Nanobody variants against the sporulation regulator SpoIIID

How does a binder hold a helical surface where opposite charges lie beside aromatic rings? This site on SpoIIID, a bacterial transcriptional regulator of sporulation, mixes lysines and glutamates with tyrosines and a phenylalanine. A binder has to cover nonpolar surface while leaving charged groups either a partner or access to water.

The target sequence is: MHDYIKERTIKIGKYIVETRKTVRVIAKEFGVSKSTVHKDLTERLPNINPELANQVKQILDYHKSIRHLRGGEATRKKYKQSTKKEAVNK

The starting nanobody, of 122 residues, is: EVQLVESGGGVVQPGRSLRLSCAASGRTFDVYNLHWVRQAPGKGLEWIGNINPFGSTKYNPSLKSLVTISRDDSTNTLYLQMNSLRAEDTAIYYCARSPPTDSGDIFSFDSWGKGTLVTVSS

Here is the predicted structure of the unmutated complex.
Amino acid sequence: MHDYIKERTIKIGKYIVETRKTVRVIAKEFGVSKSTVHKDLTERLPNINPELANQVKQILDYHKSIRHLRGGEATRKKYKQSTKKEAVNK
Amino acid sequence: EVQLVESGGGVVQPGRSLRLSCAASGRTFDVYNLHWVRQAPGKGLEWIGNINPFGSTKYNPSLKSLVTISRDDSTNTLYLQMNSLRAEDTAIYYCARSPPTDSGDIFSFDSWGKGTLVTVSS
Repeated sequence: MHDYIKERTIKIGKYIVETRKTVRVIAKEFGVSKSTVHKDLTERLPNINPELANQVKQILDYHKSIRHLRGGEATRKKYKQSTKKEAVNK
Repeated sequence: EVQLVESGGGVVQPGRSLRLSCAASGRTFDVYNLHWVRQAPGKGLEWIGNINPFGSTKYNPSLKSLVTISRDDSTNTLYLQMNSLRAEDTAIYYCARSPPTDSGDIFSFDSWGKGTLVTVSS
């Protein structure tokens, strides 16, 4: 099927893989709603290009995993969490 | 890094047509907005127009009847067709890239070519 929605889905998928921008930013740049971008990436793209969809899913999962963290300290917080276990009795 | 290289400039007589090309390197040419901008001698930058990833174009209203922008994603090439050239069209012509927004704000462009000189002279 060659329509605008399929083309948009593939382009948004390629764009998020290259830029790693959030769904919010991508929606603004492409002039569509956040829910449209999310549906394109999670529901439509897997049926069009499963390999690209898998790459996109990893990025979306990463964005979810850092949302509750402030700043770019995700790796340091994981390391600090391990260090807390070691430091409990020092 | 994206590299953009313009070509097709040179000396051309008034009333003639000219097509400029912009060759892009990089893997994601087809997901960005692409723009043409020119700078006449002693003048500021003038936005000519753009083309989005889906082929929709927007033009500077003062130039709309004289120019056509197109893109070929299979060859990573952006084109500017200029018709009925006048001496005032003498300028350095740049191609540029931006995120897929509708903005013609030249300060938002993230990559620029080095430019190609067009001289319209009898």

All structures and outcomes here are model predictions, and none comes from an experiment. Numbering runs sequentially along each chain and follows no antibody scheme.

At the start, the binder's CDR1 loop sets Thr28, Asp30, Val31 and Tyr32 along the target helix bearing Lys11, Lys14, Tyr15 and Glu18. In CDR2, Pro53 and Phe54 meet target Lys11, with Phe54 extending toward the beginning of that helix. In CDR3, Pro99, Pro100 and Thr101 gather around target Glu29. Each mutant is built on the baseline, the best design so far, and compared with it. All mutations are in the binder.

1. Bearing p.Val31Leu and p.Tyr32Ala, the binder is predicted to bind the target far less strongly. In the baseline, Val31 nestles among target Lys11, Lys14 and Tyr15, while Tyr32 lies against Tyr15 and hydrogen-bonds to Glu18. The mutant cannot be placed reliably. Leucine may crowd the helix, and alanine lacks both ring and hydroxyl, but their effects cannot be separated.

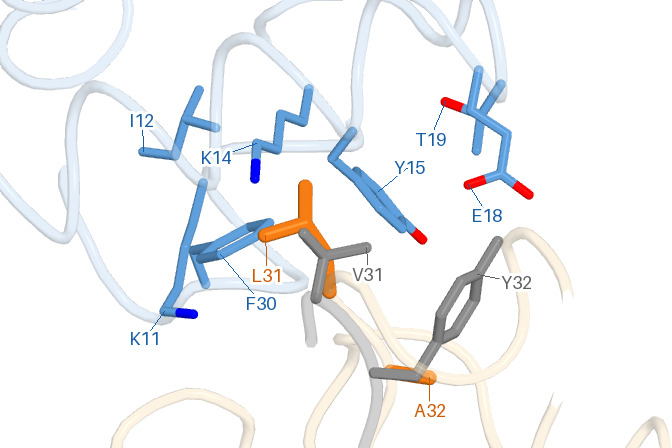
The p.Val31Leu and p.Tyr32Ala mutations on the earlier pose, with old side chains gray, new ones orange, and target residues, including Lys11, Lys14, Tyr15 and Glu18, blue. Each close-up shows one of several predicted models, with close polar atoms joined by dashes; a bond that most other predictions lack is treated as absent in the text.

2. With p.Pro99Met, this binder is modelled to grip the target far worse. Pro99 rests against target Glu29, and with methionine no dependable binding arrangement emerges. Proline restricts the backbone, so a flexible replacement may cost CDR3 its shape as well as this contact.

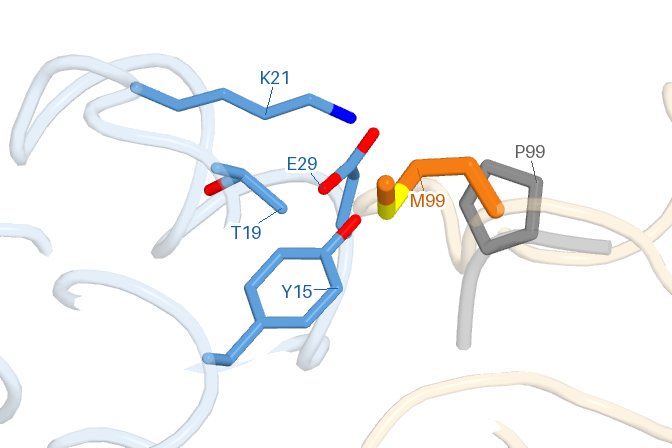
The p.Pro99Met mutation overlaid on the earlier pose, near target Tyr15, Thr19, Lys21 and Glu29.

3. Given p.Phe107Ser, the mutant is expected to surpass the baseline in binding the target. Neither phenylalanine nor serine at this CDR3 position touches the target consistently, so the contacts do not explain the gain. An indirect effect on the loop is possible. Ser107 is carried forward in the new baseline.

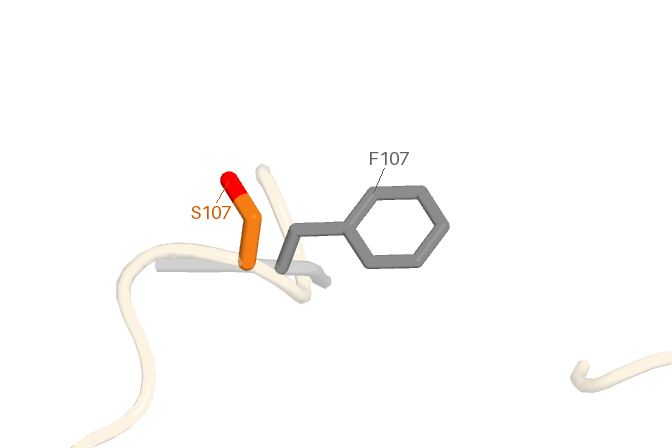
The p.Phe107Ser mutation, with no target residue close enough to draw.

4. Bearing p.Pro53Asp and p.Pro99Thr, the binder has far weaker predicted binding. The prolines lie against target Lys11 and Glu29 respectively, and the mutant has no convincing placement. Aspartate might seem a natural partner for lysine, but a salt bridge needs suitable geometry, and either mutation could loosen its loop.

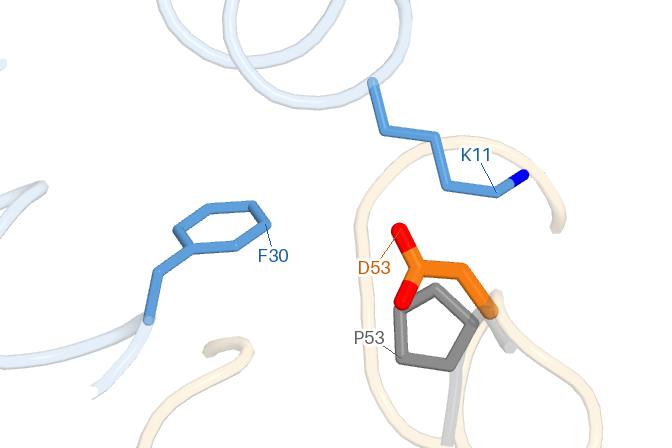
The p.Pro53Asp mutation on the earlier pose, beside target Lys11 and Phe30.

5. With p.Asn52Asp, the computed grip on the target is far worse. Asn52 in CDR2 makes no lasting target contact, yet the mutant's position becomes uncertain, so no lost contact at this residue accounts for the result. Aspartate adds a charge and removes a hydrogen-bond donor, which may disturb the loop.

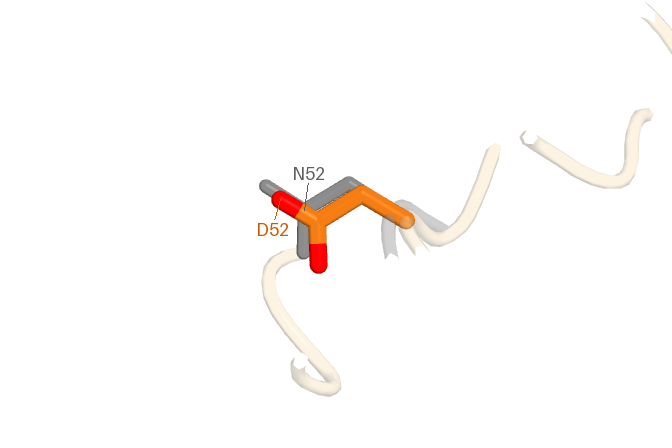
The p.Asn52Asp mutation on the earlier pose, with no target residue within drawing range.

6. Given p.Phe54Val, the mutant is expected to fall far short of the baseline in binding. The Phe54 ring lies across target Tyr4, Glu7, Arg8 and Lys11, whereas the valine mutant finds no reliable fit. Long charged side chains have nonpolar stems that a ring can cover, and valine is probably too short to span them.

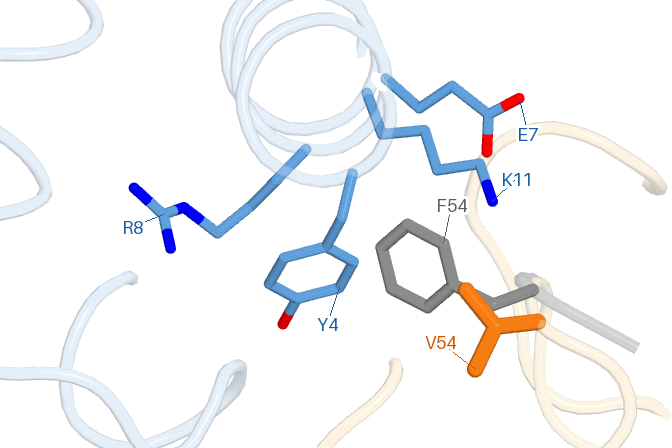
The p.Phe54Val mutation among target Tyr4, Glu7, Arg8 and Lys11.

7. Bearing p.Asp30Trp, the binder is predicted to bind far less strongly. Asp30 forms salt bridges with target Lys11 and Lys14, plus a backbone hydrogen bond to Lys11. With tryptophan, the complex is poorly defined. A bulky neutral ring probably cannot replace a carboxylate that balances neighboring positive charges.

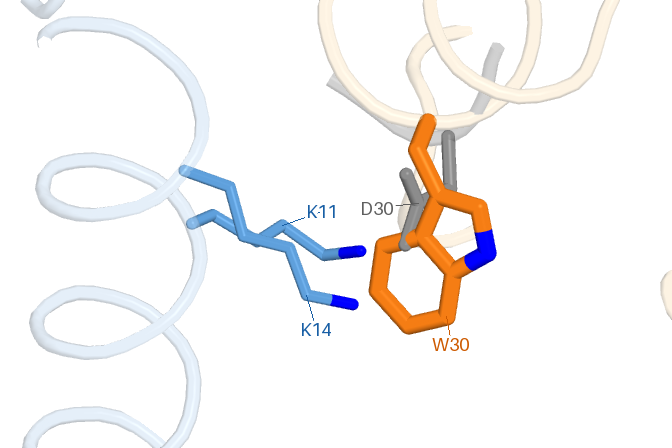
The p.Asp30Trp mutation superimposed on the earlier pose, with target Lys11 and Lys14.

8. With p.Pro53Gly and p.Phe54Tyr, this binder is modelled to grip worse. Gly53 trades proline's packing against target Lys11 for a backbone hydrogen bond to it, and Tyr54 keeps the ring's contacts with target Tyr4, Glu7, Arg8 and Lys11. The cost could lie in glycine's flexibility, in accommodating the added hydroxyl, or in both.

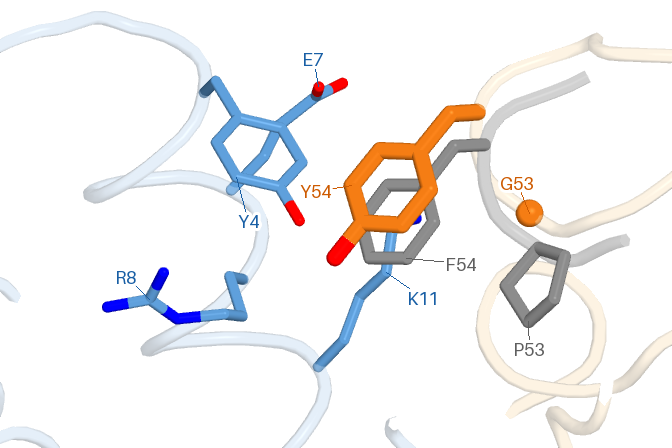
The p.Pro53Gly and p.Phe54Tyr mutations with target Tyr4, Glu7, Arg8 and Lys11.

9. Given p.Thr101Arg, the mutant is expected to fall short of the baseline in binding. Thr101 leans against target Glu29. Arginine keeps that contact and adds a hydrogen bond between the backbones, but forms no salt bridge despite the opposite charges. These contacts leave the decline unexplained, and an extra bond need not mean a better design.

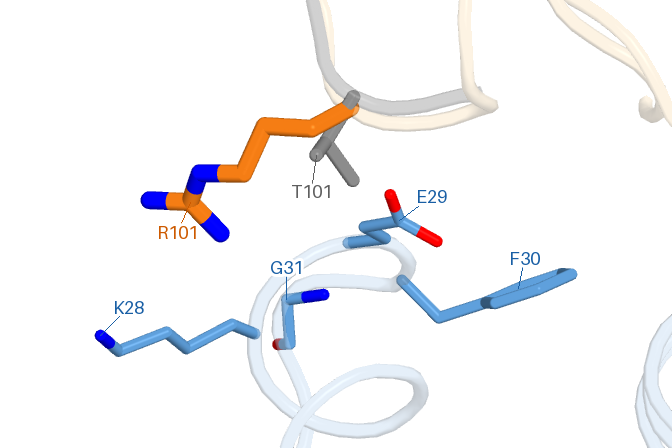
The p.Thr101Arg mutation beside target Lys28, Glu29, Phe30 and Gly31.

10. Bearing p.Tyr32Pro and p.Pro53Trp, the binder is computed to bind far less strongly. In this baseline, Tyr32 sits against target Tyr15 and Glu18, and Pro53 against Lys11. No trustworthy arrangement remains in the mutant. Proline removes an aromatic surface and may distort CDR1, while tryptophan may overfill its site; either could be responsible.

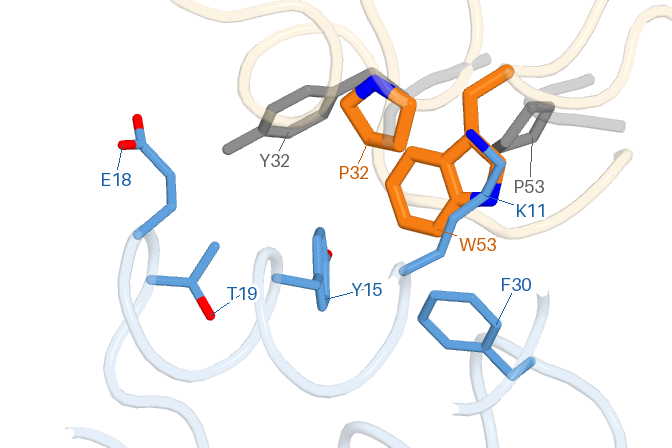
The p.Tyr32Pro and p.Pro53Trp mutations on the earlier pose, near target Lys11, Tyr15, Glu18 and Phe30.

11. With p.Val31Tyr and p.Pro99Lys, the predicted grip is far worse. Val31's fit among target Lys11, Lys14 and Tyr15, and Pro99's against Glu29, give way to an uncertain placement. Tyrosine may be too large, and any attraction between the new lysine and target Glu29 appears insufficient to rescue the pair.

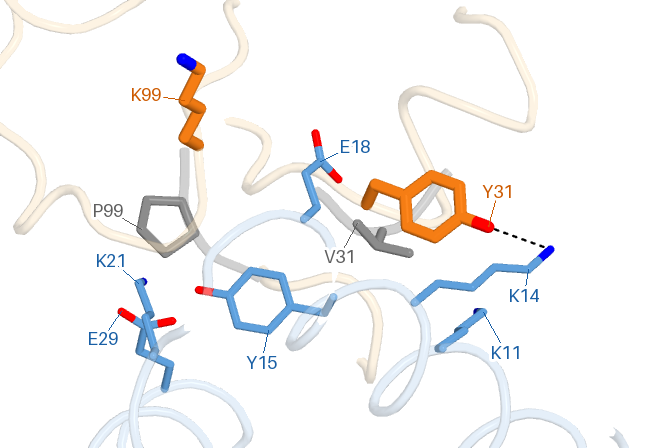
The p.Val31Tyr and p.Pro99Lys mutations with target residues including Lys11, Lys14, Tyr15 and Glu29.

12. Given p.Asp30Tyr and p.Thr101Ala, the mutant is expected to fall far below the baseline in binding. Tyrosine removes the charge that pairs with target Lys11 and Lys14, while alanine trims the side chain beside target Glu29. The binder has no well-defined position. Charge loss is a plausible cause, though this pair cannot establish it.

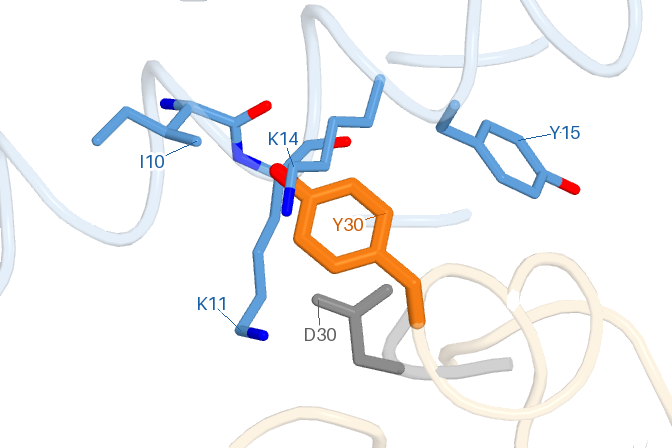
The p.Asp30Tyr mutation on the earlier pose, with target Ile10, Lys11, Lys14 and Tyr15.

13. Bearing p.Asp30Tyr alone, the binder is predicted to bind far less strongly. Even with Thr101 intact, no credible complex emerges, so replacing Asp30 suffices for a large loss. Tyrosine and tryptophan both forfeit the salt bridges to target Lys11 and Lys14, although both also add bulk, which may contribute.

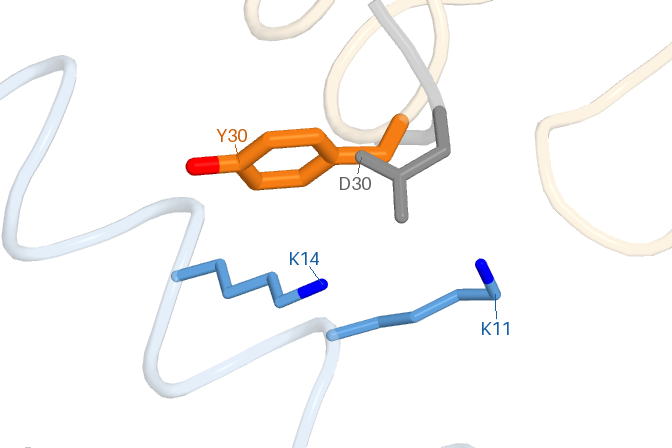
The single p.Asp30Tyr mutation on the earlier pose, beside target Lys11 and Lys14.

14. With p.Leu34Met and p.Pro53Leu, this binder is modelled to grip the target better. Leu53 retains proline's contact with target Lys11, adds a backbone hydrogen bond to it, and reaches target Phe30. Position 34 in CDR1 has no persistent target contact before or after. Wider nonpolar contact may help, but so may an internal adjustment around methionine. Both mutations join Ser107 in the baseline.

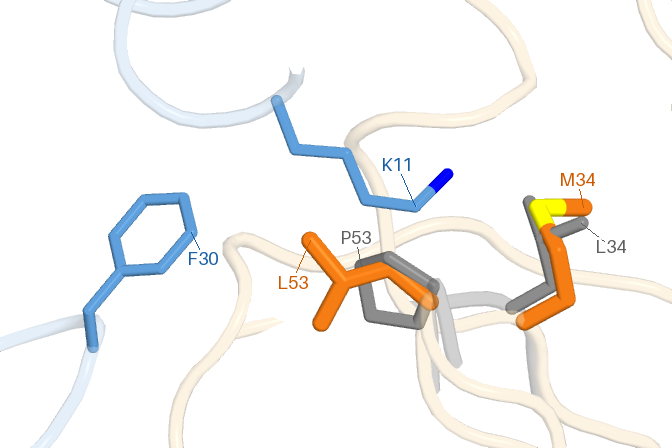
The p.Leu34Met and p.Pro53Leu mutations with target Lys11 and Phe30.

15. Given p.Asn52Asp and p.Leu53Pro, the mutant is expected to fall short of this baseline in binding. Restored Pro53 touches target Lys11 but lacks leucine's hydrogen bond and its reach to target Phe30. Residue 52 has no regular target partner in either form. It is tempting to blame the lost contacts, but the added charge could matter too.

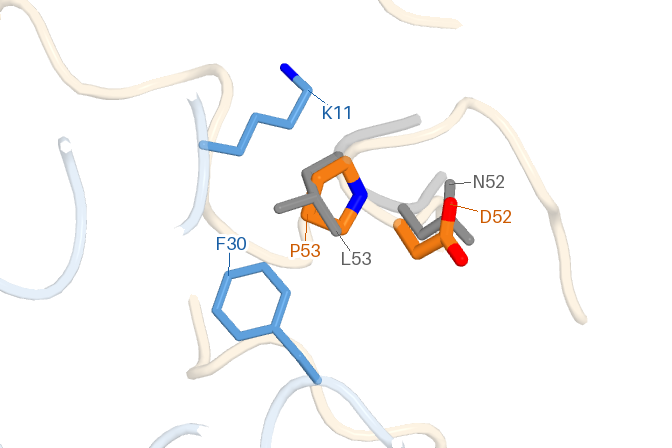
The p.Asn52Asp and p.Leu53Pro mutations with target Lys11 and Phe30.

16. Bearing p.Val31Ala and p.Pro99Arg, the binder has far weaker computed binding. Alanine offers less surface than valine to target Lys11, Lys14 and Tyr15, and arginine replaces the rigid proline beside target Glu29. The mutant cannot be positioned with confidence. Since losing Pro99 alone is costly in mutant 2, alanine's share is unclear.

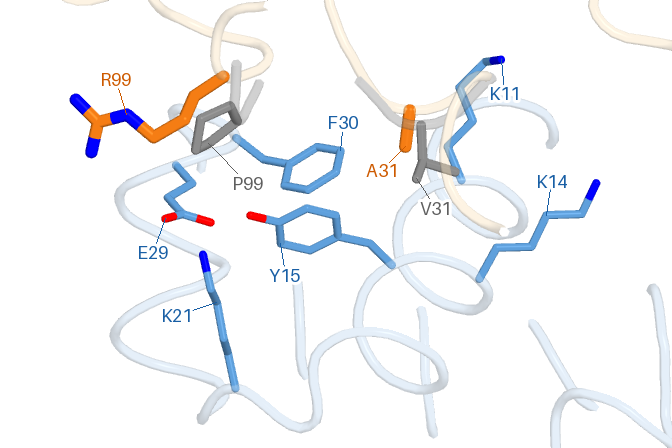
The p.Val31Ala and p.Pro99Arg mutations near target Lys11, Lys14, Tyr15, Glu29 and Phe30.

17. With p.Asn52Asp alone, this binder is predicted to grip worse. Neither residue engages the target steadily, again suggesting an indirect effect. Because aspartate is unfavorable even with Leu53 present, the decline in mutant 15 cannot simply be assigned to proline. The loss is milder than in mutant 5, so its size seems to depend on the surrounding sequence.

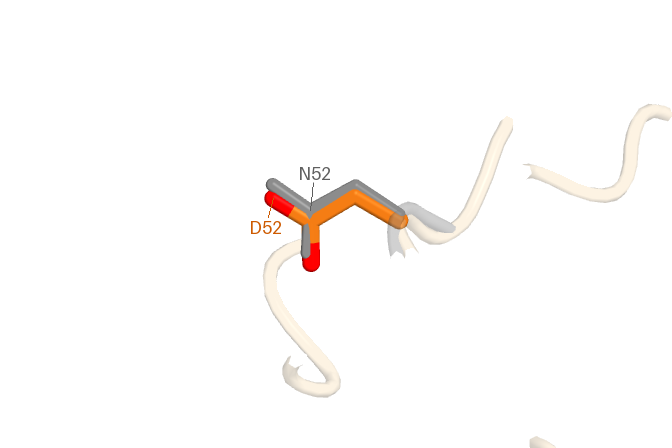
The p.Asn52Asp mutation, with no target residue near enough to show.

18. Given p.Leu53Pro and p.Gly104Val, the mutant is expected to surpass the baseline in binding the target. Pro53 keeps only its packing against target Lys11, but binder Phe54 now reaches target Phe30. Position 104 makes no sustained target contact as glycine or valine. Valine may stiffen CDR3, or proline may reposition Phe54, and neither is tested alone. Both are carried forward.

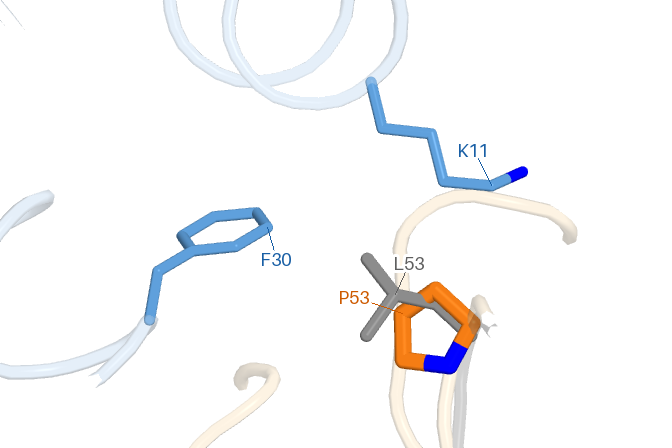
The p.Leu53Pro mutation beside target Lys11 and Phe30.

Mutant 18 is the best design overall, differing from the start by p.Leu34Met, p.Gly104Val and p.Phe107Ser. Its predicted binding is far better than the starting design's, and its interface is modelled with moderate confidence.

Its sequence is: EVQLVESGGGVVQPGRSLRLSCAASGRTFDVYNMHWVRQAPGKGLEWIGNINPFGSTKYNPSLKSLVTISRDDSTNTLYLQMNSLRAEDTAIYYCARSPPTDSVDISSFDSWGKGTLVTVSS

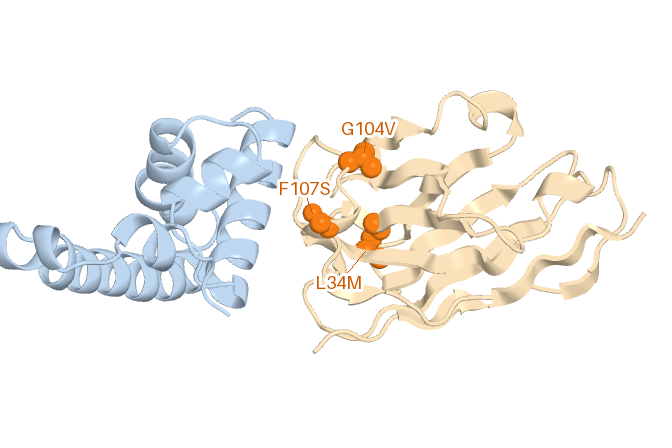
The whole final complex, with the target pale blue, the binder pale orange, and side chains that differ from the start as orange spheres.

For this target, the predictions favor an acidic side chain at binder position 30, facing target Lys11 and Lys14, and an aromatic ring at 54, covering target Tyr4, Glu7, Arg8, Lys11 and Phe30. Compact Val31 and aromatic Tyr32 line the helix around target Tyr15, although the evidence for each comes only from paired mutations. Binder Thr28 and Tyr32 supply hydrogen bonds to target Glu18. Rigid Pro99 meets target Glu29, and Pro100 lies against target Tyr15, Glu29 and Phe30. Thr28 and Pro100 are never varied, so their importance rests on contacts alone.

Position 53 accommodates proline or leucine, both nonpolar and of modest size. Away from direct contact, the predictions favor asparagine at 52 and serine at 107, with Met34 and Val104 each supported only as part of a pair. They argue against large aromatics at 30, aspartate at 52, a short side chain such as valine at 54, arginine at 101, and giving up the proline at 99.